Side-chain swaps in an antibody against a heavy-metal-associated domain

The target was a bacterial heavy-metal-associated domain-containing protein: MSKVFLQVEGMSCGSCVKHVTKALNEVPGVDDVAVDLDAGRATVEGSADASALTEALKDAGYPATVDDSVRPA

The starting antibody Fv, its heavy chain (HC) and light chain (LC) each numbered sequentially, was: VH: EVQLQQSGAELVKPGASVKISCKASGYTFTSYYMNWVKQSRGKSLEWIGYIAIESDSTNYNQRFKGKATLTVDKSSSTAYIQLNSLTSEDSAVYYCARGHVEYPRPMDYWGQGTSVTVSS VL: DIVMTQTTSSLSASLGDRVTISCRASQDIDKHLNWYQQKPDGTVKLLLYYTSNLHSGVPSRFSGSGSGTDYSLTISNLEPEDIATYYCQQVYWPPYTFGGGTKLEIK

All structures and binding changes came from a computational model judging predicted interfaces, and none was measured.

The first candidate put aspartate in place of LC His32, in CDR-L1, and was disfavored by the calculation. The histidine had only grazed target Cys13 and Ser15. The variant could not be placed reliably on the target, so the contacts left the loss unexplained.

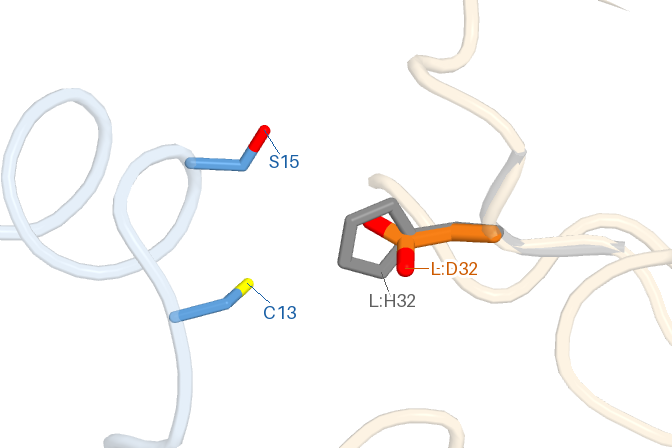
Aspartate (orange) in place of LC His32 (gray), overlaid on the earlier pose beside target Cys13 and Ser15 (blue). Only one of the repeated predictions is pictured each time, with dashes for its possible hydrogen bonds; the text goes by what most predictions agree on, which may be fewer bonds.

Tyrosine in place of LC Pro94, in CDR-L3, came out behind the starting design in the prediction. Proline had rested against target Ala60, and the variant had no dependable pose. The loop may have needed proline's rigidity or its compact size.

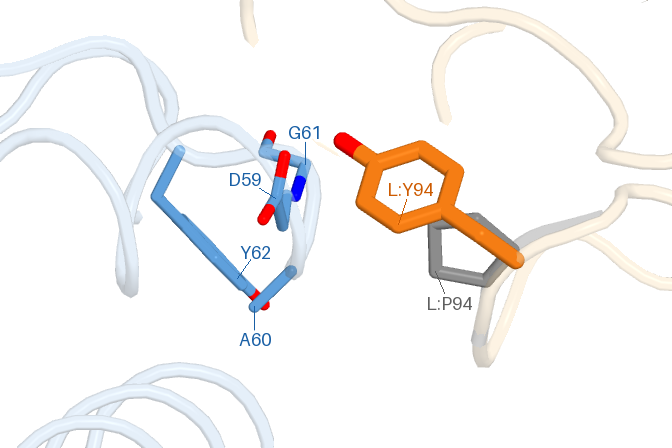
Tyrosine in place of LC Pro94, overlaid on the earlier pose near target Ala60 and Gly61.

With arginine in place of HC Tyr103, in CDR-H3, the modelled interaction got weaker. The tyrosine had lain against target Cys16 and Tyr62 and hydrogen-bonded to the Gly61 backbone, while its own backbone bonded to target Gly10 and Ser12. Arginine's placement was uncertain, but a flexible, charged chain was probably a poor substitute for the ring.

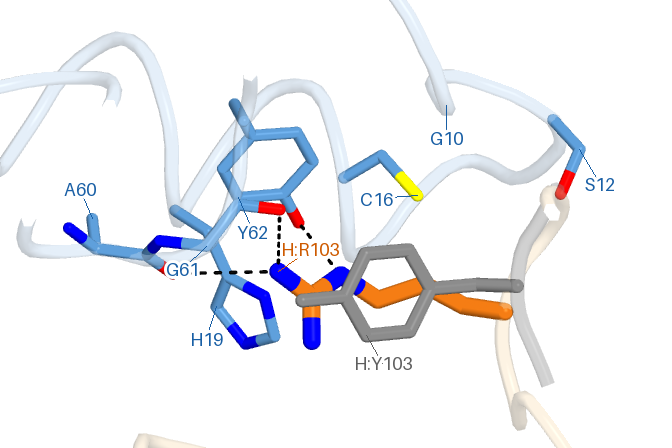
Arginine in place of HC Tyr103, with target Cys16, His19 and Tyr62.

Serine in place of the same HC Tyr103 was computed to be unfavorable. No trustworthy pose emerged. Serine kept a hydroxyl but lacked tyrosine's reach and surface, so both swaps here suggested that the aromatic ring mattered.

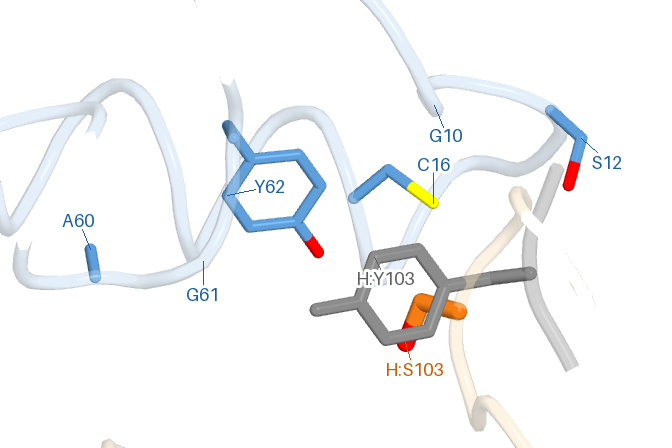
Serine in place of HC Tyr103, with target Cys16, Gly61 and Tyr62.

Leucine in place of HC Ser55, in CDR-H2, came out ahead in the prediction. Serine had scarcely reached target Glu9, whereas leucine settled against Glu9, Pro63 and Thr65. HC Tyr33 and Ala52 also gained contact with target Pro63. The larger nonpolar side chain apparently completed a cluster around that proline, and this candidate became the best design so far.

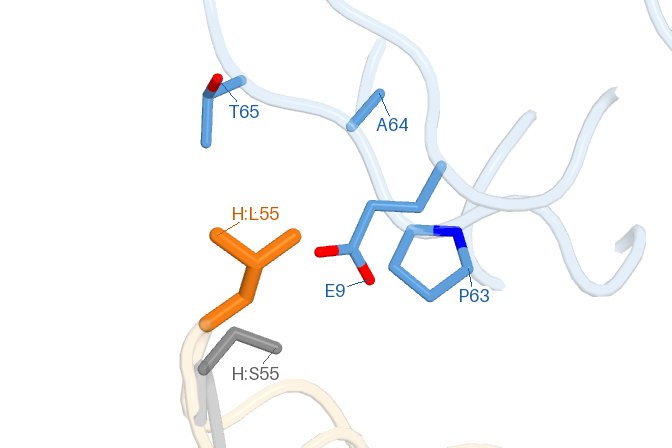
Leucine in place of HC Ser55, with target Glu9, Pro63 and Thr65.

The next candidate combined phenylalanine in place of HC Val101, in CDR-H3, with asparagine in place of LC His32, and was far less likely to bind, by the model. Valine had leaned on target Glu9, and histidine had sat at the fringe near target Cys13 and Ser15. Crowding by the new ring was plausible, but with no reliable pose and neither swap tested alone, the cause stayed open.

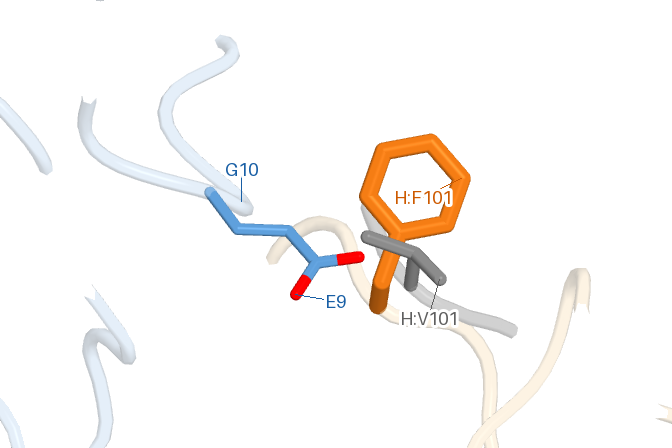
Phenylalanine in place of HC Val101, with target Glu9 and Gly10.

Serine in place of HC Leu55, together with aspartate in place of HC Glu102 in CDR-H3, weakened the modelled interaction. Serine only brushed target Glu9 and Pro63, and HC Tyr33 and Ala52 lost their hold on that proline. Aspartate lay against target Ser12 where glutamate had met Gly10, and HC Asn59 gained a hydrogen bond to the target Lys58 backbone. Undoing the leucine cluster was the likeliest cause, although the aspartate may have contributed.

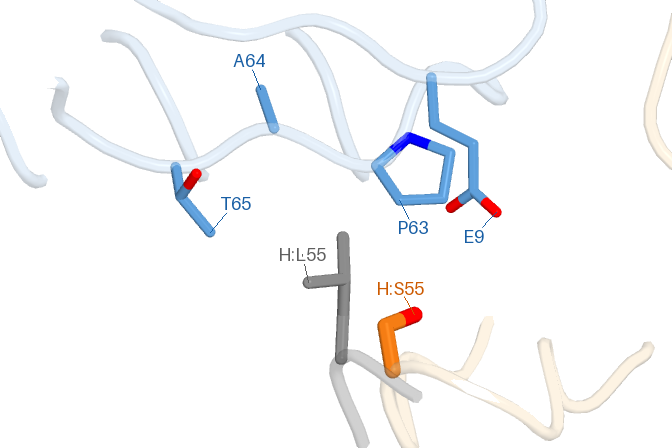
Serine in place of HC Leu55, with target Glu9, Pro63 and Thr65.

Phenylalanine in place of LC Tyr92, in CDR-L3, left predicted binding about the same. Either ring rested on target His19, which suggested that the hydroxyl added little in this setting. The tyrosine was kept.

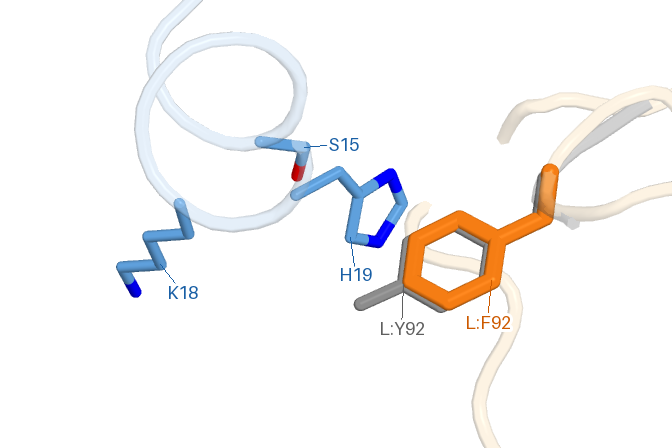
Phenylalanine in place of LC Tyr92, with target Ser15, Lys18 and His19.

A candidate with tryptophan in place of HC Tyr33, in CDR-H1, and aspartate in place of HC Thr58, in CDR-H2, was disfavored by the calculation. Tryptophan pressed against target Glu9 and Pro63 but lacked tyrosine's hydrogen bond to Glu9. Aspartate formed a salt bridge with target Lys58, which threonine had hardly contacted. Meanwhile HC Tyr103 lost its hydrogen bonds to the backbone of target Gly10 and Gly61, and the new charge pair seemingly could not cover these losses.

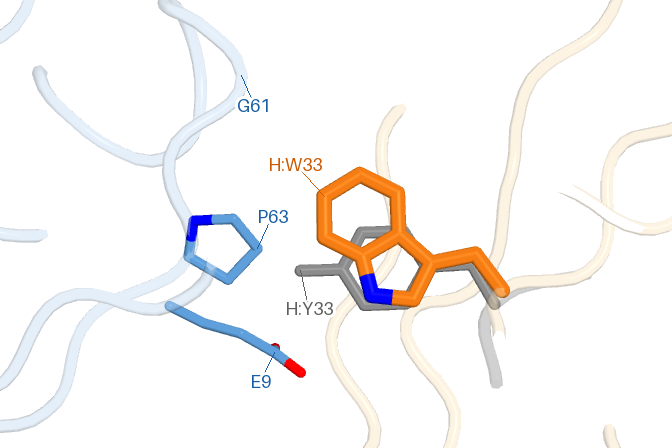
Tryptophan in place of HC Tyr33, with target Glu9, Gly61 and Pro63.

Pairing tryptophan in place of HC Tyr33 with aspartate in place of HC Glu102 was computed to be unfavorable. This time tryptophan kept the hydrogen bond to target Glu9, and the shorter acid again traded target Gly10 for Ser12. HC Tyr103 lost the same backbone bonds as before.

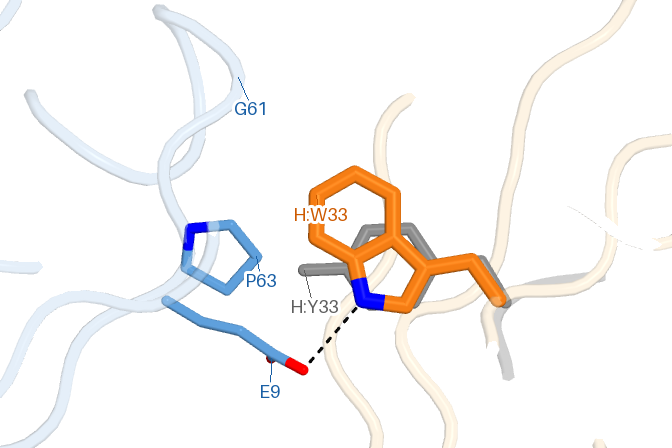
Target Glu9, Gly61 and Pro63 around tryptophan in place of HC Tyr33.

On its own, tryptophan in place of HC Tyr33 came out behind in the prediction. It bonded to target Glu9 and contacted Pro63, yet HC Glu102 slipped off target Gly10. HC Tyr103 gained a hydrogen bond to target Tyr62 but again gave up those to Gly10 and Gly61. Tryptophan alone was thus enough for a setback, probably because its bulk displaced the neighboring CDR-H3.

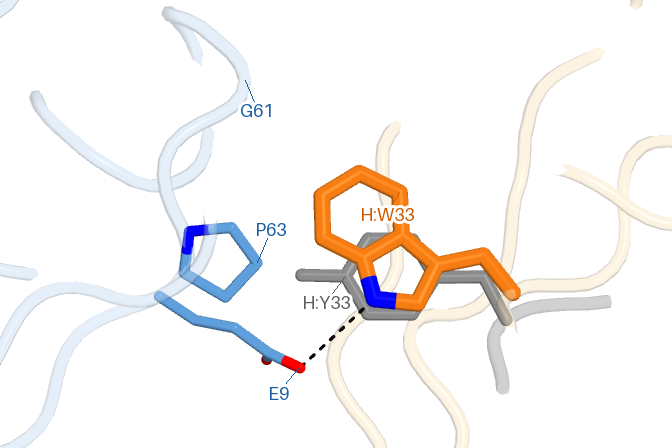
Tryptophan in place of HC Tyr33, beside target Glu9, Gly61 and Pro63.

With histidine in place of LC Tyr92, the modelled interaction was essentially unchanged. Histidine stayed against target His19 and added a hydrogen bond to it. That bond may only have repaid the cost of taking polar groups out of water, and the swap was not carried forward.

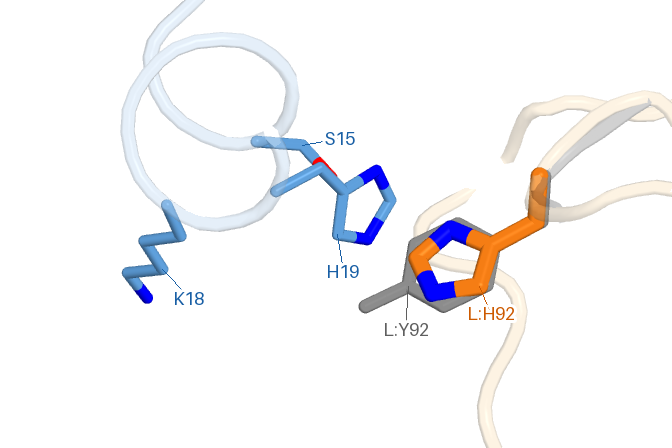
Histidine in place of LC Tyr92, with target Ser15, Lys18 and His19.

Aspartate in place of LC Tyr96, in CDR-L3, made the antibody less likely to bind, by the model. Tyrosine had only skimmed target Gly61, and aspartate made no lasting contact. Elsewhere, HC Leu55 parted from target Thr65 and LC Trp93 from target Ala60, so the ring may have braced the binding loops.

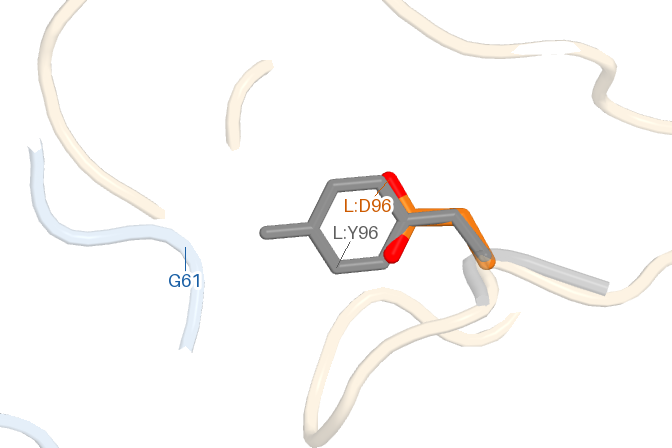
Aspartate in place of LC Tyr96, with target Gly61.

Tyrosine in place of LC Trp93, also in CDR-L3, was favored by the calculation. Both rings lay against target His19 and Ala60, so the local contacts did not explain the gain. HC Asn59 picked up a hydrogen bond to the target Lys58 backbone, perhaps because the smaller ring let the partners settle differently. Tyrosine joined HC Leu55 in the best design so far.

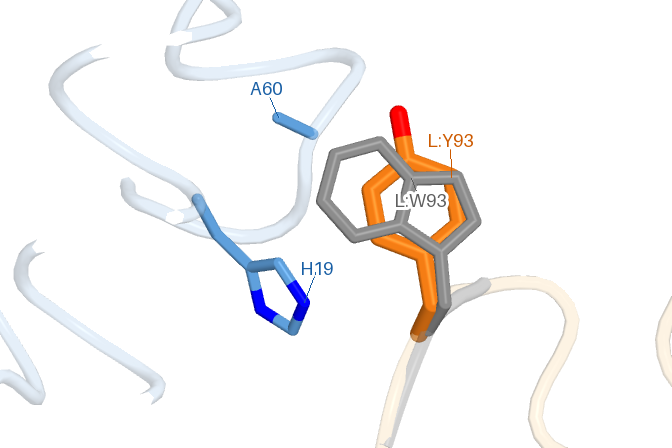
Tyrosine in place of LC Trp93, with target His19 and Ala60.

With asparagine in place of HC Arg105, in CDR-H3, the modelled interaction got much weaker. Arginine had hydrogen-bonded to the target Gly61 backbone, and the variant found no convincing placement. Asparagine was probably too short to make that bond, though the lost charge could also have mattered.

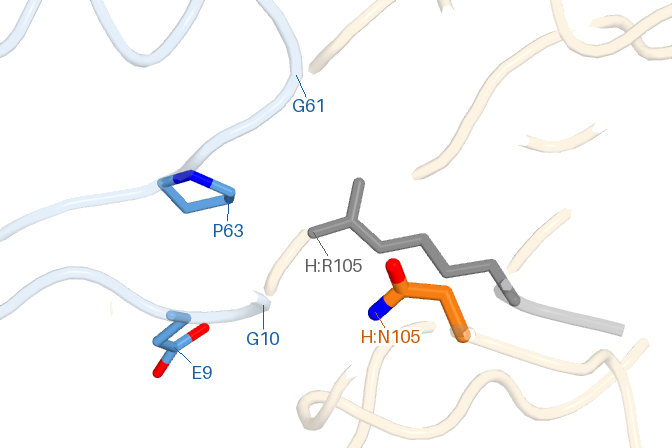
Asparagine in place of HC Arg105, with target Glu9, Gly61 and Pro63.

Glutamine in place of HC Ser57, in CDR-H2, combined with aspartate in place of LC Tyr92, was computed to be favorable. Glutamine kept serine's contact with target Pro63, reached Lys58 and hydrogen-bonded to the Ala64 backbone. Aspartate stayed against target His19, bonding to it through both side chain and backbone, and also bonded to Ser15. LC Pro94 gained contact with target Gly61. Both swaps plausibly supplied well-placed polar partners, but neither was tested alone, and they were kept together.

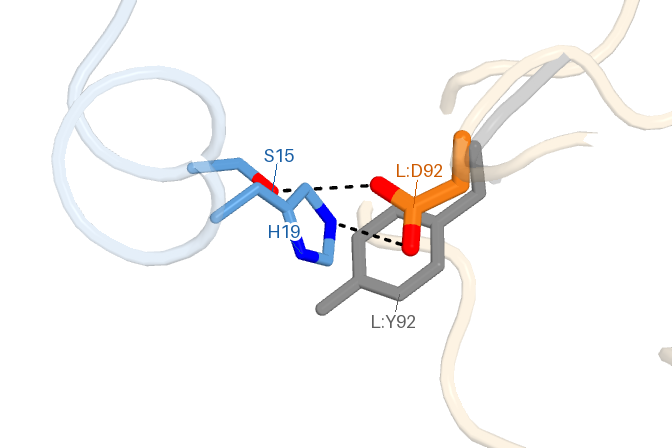
Aspartate in place of LC Tyr92, with target Ser15 and His19.

That candidate was the best overall, carrying HC Leu55, HC Gln57, LC Asp92 and LC Tyr93. It came out far ahead of the start in the prediction, with moderate confidence in its modelled interface.

Its sequence was: VH: EVQLQQSGAELVKPGASVKISCKASGYTFTSYYMNWVKQSRGKSLEWIGYIAIELDQTNYNQRFKGKATLTVDKSSSTAYIQLNSLTSEDSAVYYCARGHVEYPRPMDYWGQGTSVTVSS VL: DIVMTQTTSSLSASLGDRVTISCRASQDIDKHLNWYQQKPDGTVKLLLYYTSNLHSGVPSRFSGSGSGTDYSLTISNLEPEDIATYYCQQVDYPPYTFGGGTKLEIK

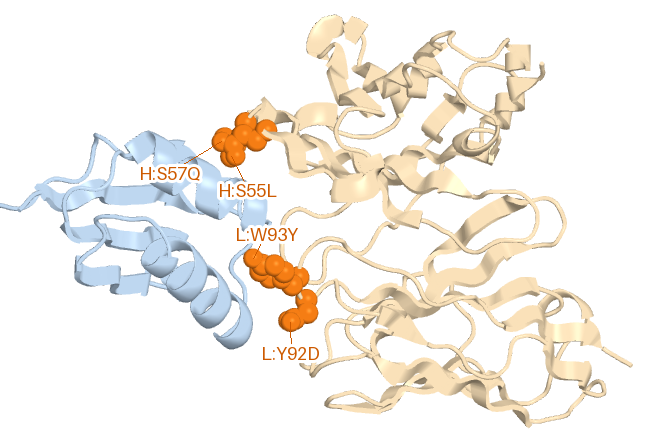
The whole final complex, with the target pale blue, the antibody pale orange and the side chains that differ from the start as orange spheres.

Overall, the predictions favored a binder that gripped the target loops around Gly10 and Gly61 with an aromatic ring at HC 103, a long hydrogen-bond donor at HC 105, and tyrosine at HC 33 bonding to target Glu9. They rewarded nonpolar packing around target Pro63, completed by leucine at HC 55. Against target His19 and Ala60 they preferred tyrosine to tryptophan at LC 93, with compact proline beside it at LC 94. LC 92 tolerated several rings, while aspartate there and glutamine at HC 57 were favored as a pair that added hydrogen bonds.

The calculation disfavored extra bulk at HC 33 or LC 94, aspartate at LC 32 or LC 96, and the replacements tried for HC Tyr103 and Arg105. A new salt bridge or hydrogen bond brought no net predicted gain when CDR-H3 lost bonds to the target backbone.